We begin with a 125-residue nanobody and its target, a co-chaperone DjlA N-terminal domain-containing protein from Lentisphaerota. Every structure and outcome here comes from prediction, and none has been measured.

The target sequence is: MQPFDAQRFYGEISLAVTAFFSLNDKESLLIVGDLLGCLAEEADVLAQHADTPATARYQLAYDNLATVAKKLQINELLAMLNRLAKCDSPAHTGERKRVINEILKQLDAARALHSF

The starting nanobody, numbered sequentially along its chain, is: QVQLVESGGGSVQAGGSLRLSCAASGNISDFIVMGWFRQGPGKEREGVASIITSDGSTYYTDSVKGRFTISQDNAKNTIYLQMNSLKPEDTAMYFCAGWRSRRHVRDSGDSFHYWGRGTQVTVSS

Here is the predicted structure of the unmutated complex.
Amino acid sequence: MQPFDAQRFYGEISLAVTAFFSLNDKESLLIVGDLLGCLAEEADVLAQHADTPATARYQLAYDNLATVAKKLQINELLAMLNRLAKCDSPAHTGERKRVINEILKQLDAARALHSF
Amino acid sequence: QVQLVESGGGSVQAGGSLRLSCAASGNISDFIVMGWFRQGPGKEREGVASIITSDGSTYYTDSVKGRFTISQDNAKNTIYLQMNSLKPEDTAMYFCAGWRSRRHVRDSGDSFHYWGRGTQVTVSS
Repeated sequence: MQPFDAQRFYGEISLAVTAFFSLNDKESLLIVGDLLGCLAEEADVLAQHADTPATARYQLAYDNLATVAKKLQINELLAMLNRLAKCDSPAHTGERKRVINEILKQLDAARALHSF
Repeated sequence: QVQLVESGGGSVQAGGSLRLSCAASGNISDFIVMGWFRQGPGKEREGVASIITSDGSTYYTDSVKGRFTISQDNAKNTIYLQMNSLKPEDTAMYFCAGWRSRRHVRDSGDSFHYWGRGTQVTVSS
């Protein structure tokens, strides 16, 4: 649907963190880095189990990503997770893998922006 | 679930001291950052002091530098706020808060950020 913008995605994550903690930039950077790492780990689990979305491993990873996106109001991630939730049958496997790969691509891009 | 419980608030005259405690029900070393926030009457919540739990680095908002000290005691899973030379402007509800790392943890439903219920500090002139 709409193009995923890694700078907007990173901006949403950074804003969510600074809205919660903003006494010092180093604190915010540590929190953002940890958060991006956690999100990437869960997205990797989705990719590893993309053929079997009914499994507990896939569903737990989905729920973990969704919980973070909801609690921190990361709208770019929420939108992609909502698309992913509609891809729950074998007929949707191609689209499911495409959405998961886009999530991974955007997390990788955001982590590269953070490393600057 | 981790709970943060503040104590040590109360009423004091200007120039006085108070020490706030925030006890965590879990290991505070699991937090990346912990700290104190405050909300005065008719004001927005603001950060007061924070500590990076891994190395003990501390940060303060300008209005409390030199007067307040944040510290941690990992054995007691507690952070403290020593407040000296208190001013009427320090009157607020003080909240303990923290950002907990979830790296390598796969529990759904857990939160990243936690808040205590707050403890009232009132400084009279």

The nanobody sits against a largely helical surface. Its CDR3 lays W99 across the target's V17, F20, I31 and L72, and F112 against L35 and V68. The same loop meets the target's acidic side chains: S101 hydrogen-bonds to D34, R103 forms salt bridges with D34 and E41, and R106 pairs with E42. CDR1 and CDR2 cover the target's E27, L30 and I31, while framework residues F37 and W115 rest against F21 and F20.

Each mutant is compared with the parent, the best design so far. Substitutions are always in the nanobody.

## Mutant 1: R102L and G109Y

Both positions are in CDR3, where R102 lies against the target's C38 and G109 only grazes K71. The mutant ranks better and becomes the parent.

L102 keeps C38 and adds a backbone hydrogen bond to D34. Y109 reaches the target's E42, N64 and V68, hydrogen-bonding to E42 and, through backbone, to N64. A ring with a polar tip plausibly suits this mixed surface, though either substitution could contribute.

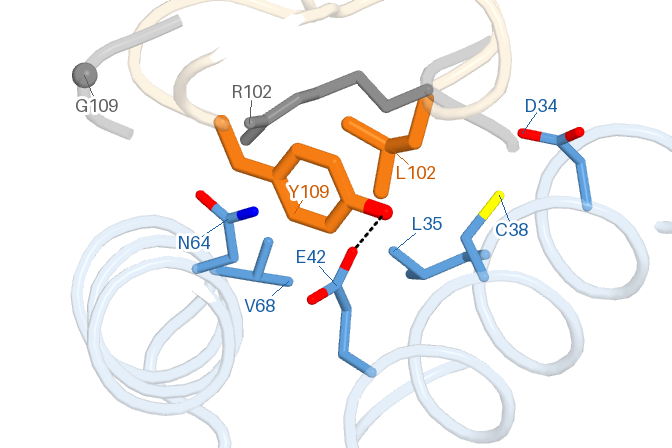
G109Y and R102L are overlaid near the target's D34, C38, E42, N64 and V68, with old side chains gray, new ones orange and target residues blue. These views use one predicted model apiece and draw its polar contacts as dashes; the text follows the consensus of the predictions, so the two can differ.

## Mutant 2: Y109G and H113W

In CDR3, Y109 contacts the target's E42, N64 and V68, and H113 leans on F20. This pair ranks worse.

W113 extends to K71 and L72, and the nanobody's R106 pairs with E41 and E42, but G109 has no lasting contact. Those gains apparently cannot replace the tyrosine.

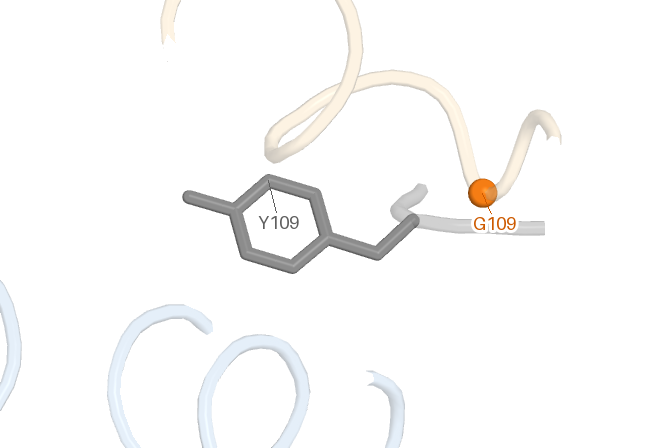
Y109G is shown as an overlay, with no target residue near enough to draw.

## Mutant 3: G35P and Y109L

G35, in CDR1, brushes the target's F21, while Y109 holds E42, N64 and V68. The prediction puts this mutant far behind.

Neither new residue stays in touch with the target, and the nanobody's V33 loses F21 while W99 loses V17. Leucine lacks tyrosine's hydroxyl, and proline may distort the strand beneath these contacts.

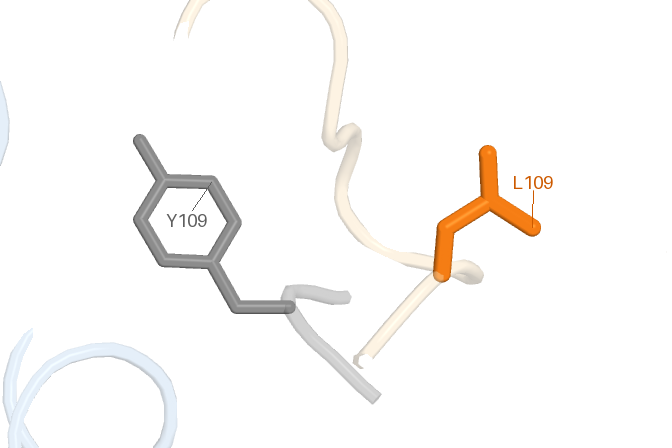
An overlay shows Y109L, without any target residue in drawing range.

## Mutant 4: I32V and I52L

I32 in CDR1 touches the target's L30, I31 and D34; I52 in CDR2 touches K26, E27 and L30. The ranking is about the same, so the parent stays.

Both replacements keep the same partners, suggesting some tolerance for similar hydrophobic shapes.

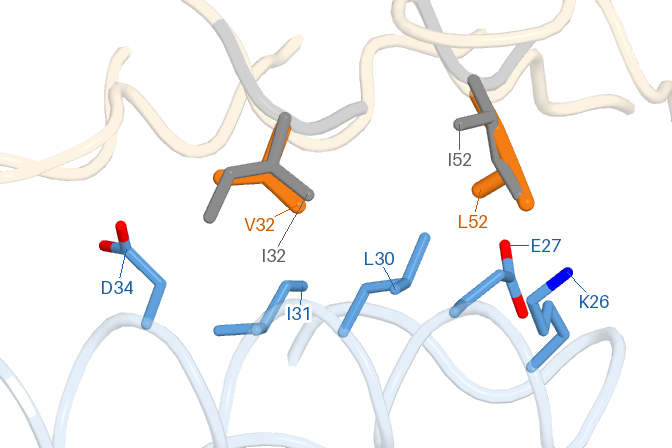
I32V and I52L appear beside the target's K26, E27, L30, I31 and D34.

## Mutant 5: D110N and Y114F

Back in CDR3, D110 makes a backbone hydrogen bond to the target's K71, and Y114 has no consistent partner. The substitutions are predicted to strengthen binding, and both carry forward into the new parent.

N110 keeps that bond, and F114 just reaches F20. Removing a charge and a hydroxyl might make the loop easier to bury, but such similar contacts do not explain the gain.

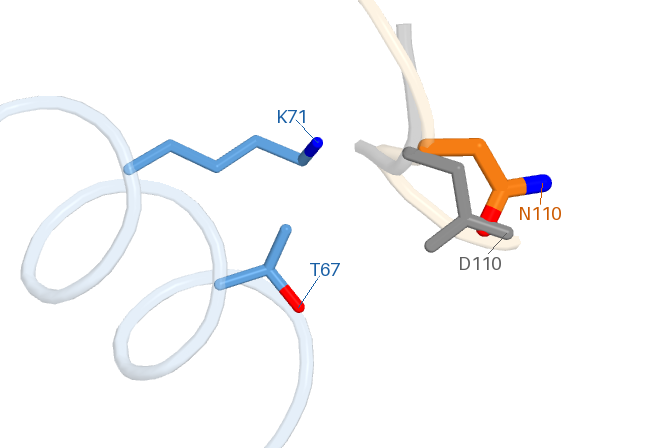
D110N is shown with the target's T67 and K71.

## Mutant 6: Y59T and N110E

Y59 in CDR2 covers the target's N24, K26 and E27, and N110 in CDR3 has its backbone bond to K71. This mutant comes out roughly level, and we keep the parent.

T59 touches L23 and hydrogen-bonds to N24, perhaps offsetting losses elsewhere, including the nanobody's S57 bond to K26 and R103 bridge to E41. E110 retains K71, as a backbone interaction can with different side chains.

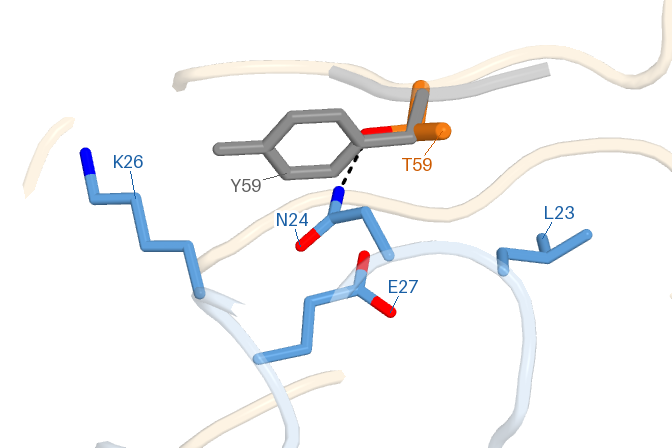
Y59T sits among the target's L23, N24, K26 and E27.

## Mutant 7: S50F and R103H

S50 in CDR2 touches the target's F21 and hydrogen-bonds to E27. R103 in CDR3 bridges D34 and E41 and lies against C38. The mutant ranks far lower.

The prediction cannot place it reliably, so we have no new contacts to read. Phenylalanine cannot make serine's hydrogen bond, and histidine is shorter than arginine and mostly uncharged; either could be costly.

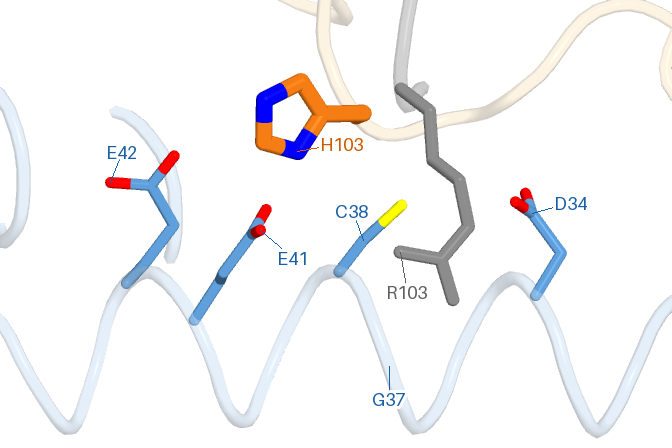
R103H is drawn with the target's D34, C38, E41 and E42.

## Mutant 8: W99F and F112W

These CDR3 aromatics trade identities. W99 spans the target's V17, F20, F21, I31 and L72, while F112 meets V68, K71 and L72. The swap is predicted to destabilize the complex greatly.

F99 no longer reaches V17 or L72, and W112 exchanges V68 for L35. Framework W115 also loses F20. Ring size seems to matter at one or both sites.

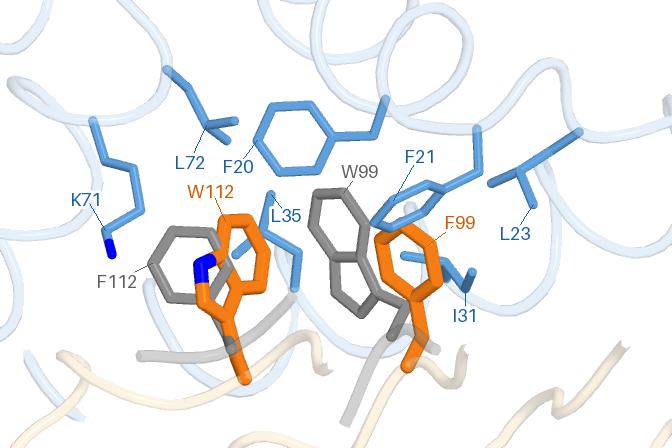
W99F and F112W face the target's F20, F21, I31, L35, K71 and L72.

## Mutant 9: W99V and S108T

W99 spans that same hydrophobic patch, while S108, also in CDR3, skims the target's L60 and N64. The result ranks far worse.

V99 retains only F21 and I31, and T108 hardly meets N64. Like phenylalanine, valine is probably too small to cover the patch, although threonine may share the blame.

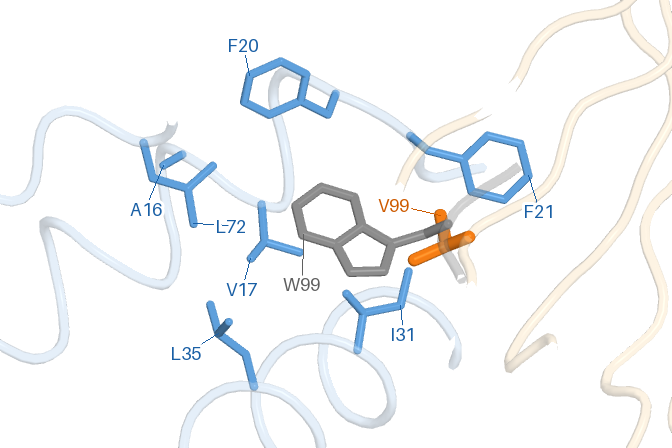
W99V is shown with the target's V17, F20, F21, I31 and L72.

## Mutant 10: A97L and S108P

At the base of CDR3, A97 grazes the target's F20 and F21; S108 lightly touches L60 and N64. This mutant comes out far behind in the prediction.

L97 now presses against F21, and P108 still brushes N64. The contacts offer little explanation, though crowding or a constrained loop is possible.

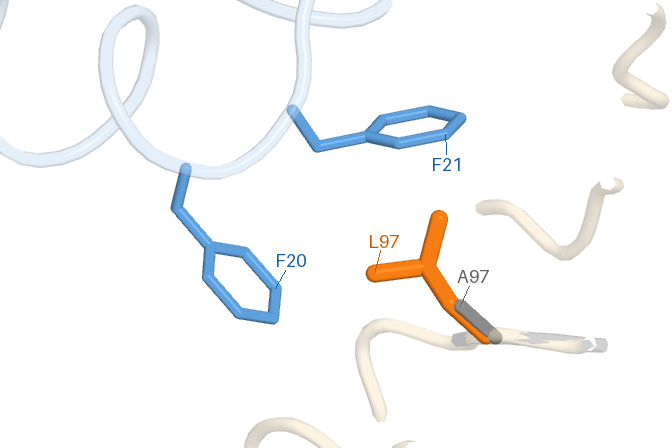
A97L lies beside the target's F20 and F21.

## Mutant 11: D55A and Y109L

D55 in CDR2 forms a salt bridge with the target's K26, and Y109 in CDR3 engages E42, N64 and V68. Predicted binding weakens sharply.

No dependable binding arrangement emerges. Removing the charge and the tyrosine's hydroxyl together may loosen both ends of the interface.

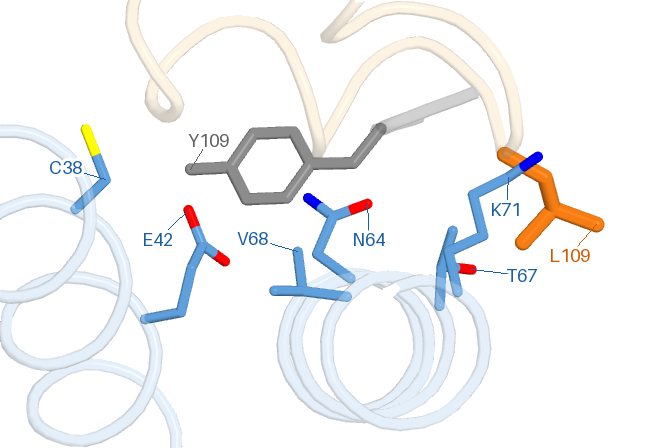
Y109L is laid onto the earlier design's pose, near the target's E42, N64 and V68.

## Mutant 12: Y59T and G98L

Y59 covers the target's N24, K26 and E27, and G98 in CDR3 brushes F20 and F21. The mutant ranks lower.

T59 behaves as before, again with the loss of the S57 bond to K26, while L98 adds no firm contact. Because Y59T was tolerated alongside N110E, suspicion falls on leucine, which may fit poorly next to the nanobody's W99.

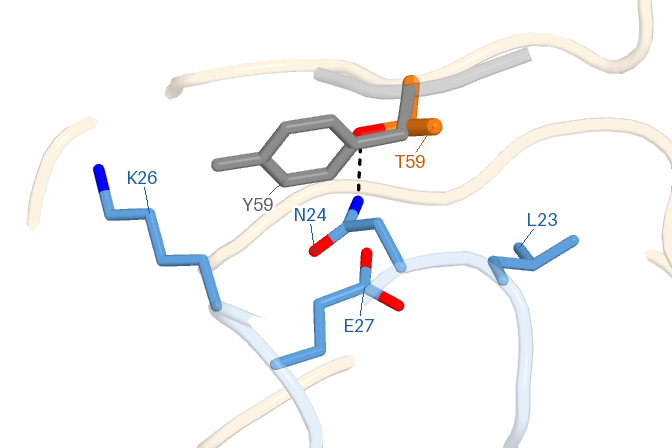
Y59T appears with the target's L23, N24, K26 and E27.

## Mutant 13: G98K and S108T

Both CDR3 residues make only light contact, G98 with the target's F20 and F21, and S108 with L60 and N64. The pair ranks far worse.

K98 merely grazes F21, and T108 grazes N64. Elsewhere, the nanobody's I32 loses I31, S50 loses F21 and W99 loses V17. Added bulk may be unsettling the hydrophobic center indirectly.

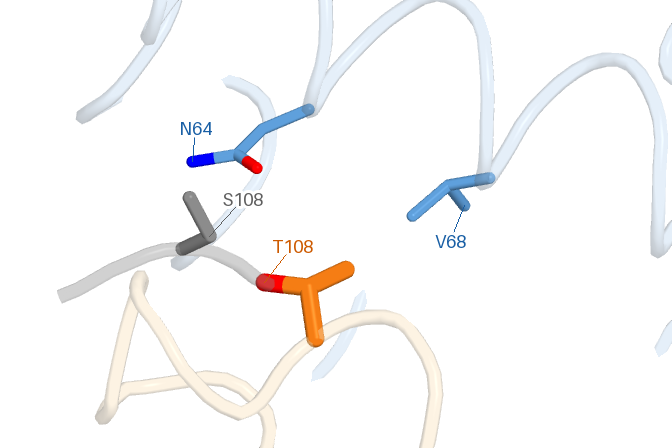
S108T is overlaid near the target's N64 and V68.

## Mutant 14: Y109G and H113W

This pair returns on the current parent, where Y109 still contacts the target's E42, N64 and V68, and H113 touches F20. It comes out behind in the prediction.

W113 again adds K71 and L72, and R106 pairs with E42, but G109 holds nothing. The missing tyrosine remains the likeliest cause.

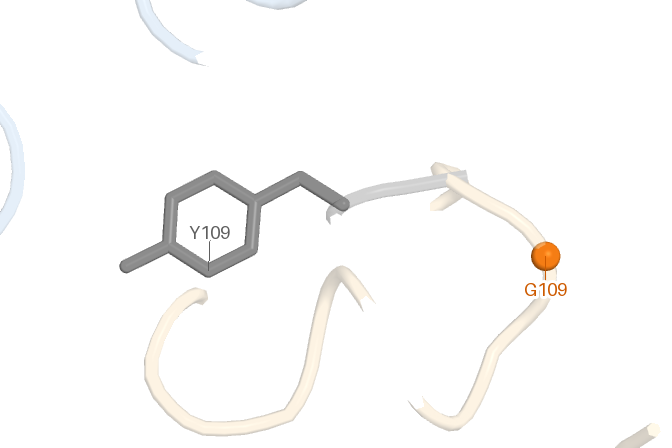
Y109G appears in overlay, with no target residue close enough to include.

## Mutant 15: I32L and Y109G

I32 in CDR1 lies against the target's L30, I31 and D34, and Y109 against E42, N64 and V68. This combination ranks far lower.

G109 is again disengaged, and L32 loses L30, although the nanobody's N110 picks up T67. Valine kept L30, so branching close to the backbone may help at position 32.

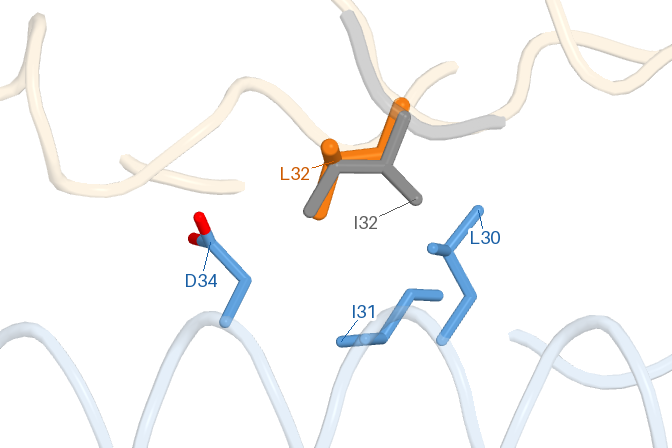
I32L is drawn against the target's L30, I31 and D34.

## Mutant 16: Y59E and F114T

Y59 in CDR2 rests on the target's N24, K26 and E27, while F114 in CDR3 just touches F20. A large loss of binding strength is predicted.

E59 contacts L23 and N24 without threonine's hydrogen bond, T114 leaves the target, and Y109 loses its backbone bond to N64. Glutamate may be unwelcome near the target's E27, and the ring at 114 may support CDR3.

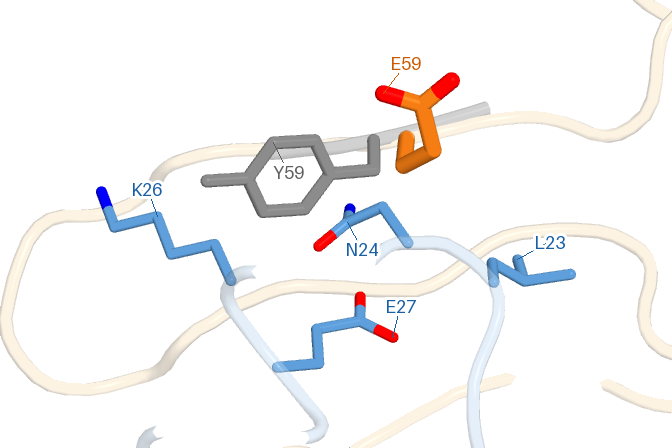
Y59E is shown among the target's L23, N24, K26 and E27.

## Mutant 17: L102I and F114G

In CDR3, L102 lies against the target's C38, and F114 brushes F20. The mutant ranks worse.

The new residues keep those partners, yet Y109 again loses its backbone bond to N64. That loss accompanies both removals of the ring at 114, hinting at a role in shaping the loop.

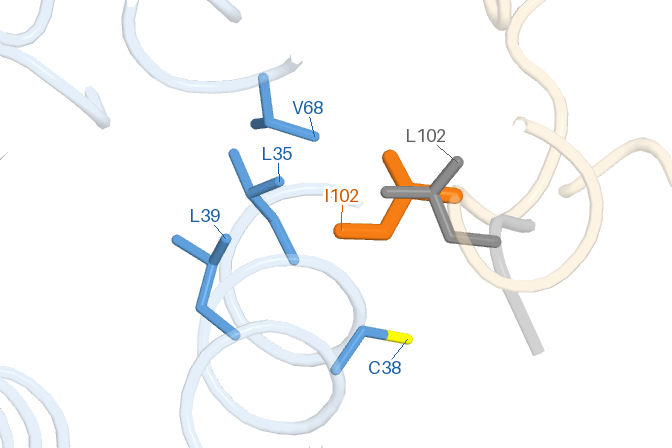
L102I sits by the target's L35, C38, L39 and V68.

## Mutant 18: V33M and G98M

V33 in CDR1 meets the target's F21, E27 and I31, and G98 in CDR3 skims F20 and F21. These substitutions are predicted to destabilize the complex substantially.

The nanobody shifts on the target. M33 loses F21, M98 finds no steady partner, and W99 loses V17. The longer side chains probably crowd this part of the interface.

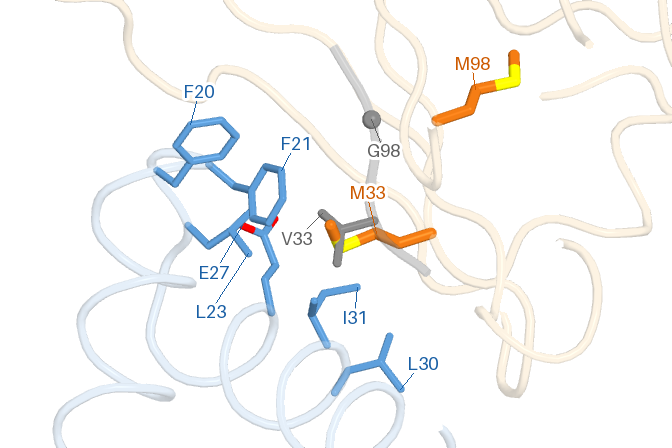
V33M and G98M appear with the target's F20, F21, E27 and I31.

## The design we end with

The best design overall is mutant 5, carrying R102L, G109Y, D110N and Y114F. It ranks far better than the start, and its interface is predicted with confidence.

Its sequence is: QVQLVESGGGSVQAGGSLRLSCAASGNISDFIVMGWFRQGPGKEREGVASIITSDGSTYYTDSVKGRFTISQDNAKNTIYLQMNSLKPEDTAMYFCAGWRSLRHVRDSYNSFHFWGRGTQVTVSS

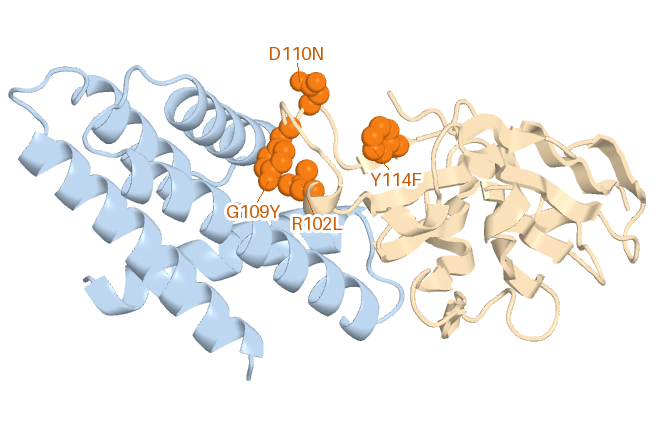
The whole final complex shows the target in pale blue, the nanobody in pale orange and side chains that differ from the start as orange spheres.

So what does this target want? Substitutions came in pairs, so individual roles remain inferences. The predictions favor tryptophan at nanobody position 99, covering the target's hydrophobic patch around F20, F21 and I31, with phenylalanine at 112 against V68 and L72. They favor tyrosine at 109, where it can both cover V68 and hydrogen-bond to E42.

Around that center, they favor complementary polar groups: the nanobody's R103 facing D34 and E41, D55 facing K26, and a small hydroxyl-bearing S50 facing E27. Compact hydrophobic side chains suit 32, 33 and 52. Leucine at 102, asparagine at 110 and phenylalanine at 114 belong to the favored combination, with some apparent latitude at 110.

The predictions argue against shrinking 99 or 109, removing the ring at 114, placing glutamate at 59, or introducing proline at 35 or 108. They also discourage extra bulk at 33, 50, 97, 98 and 108, where small residues appear to let the larger ones settle against the target.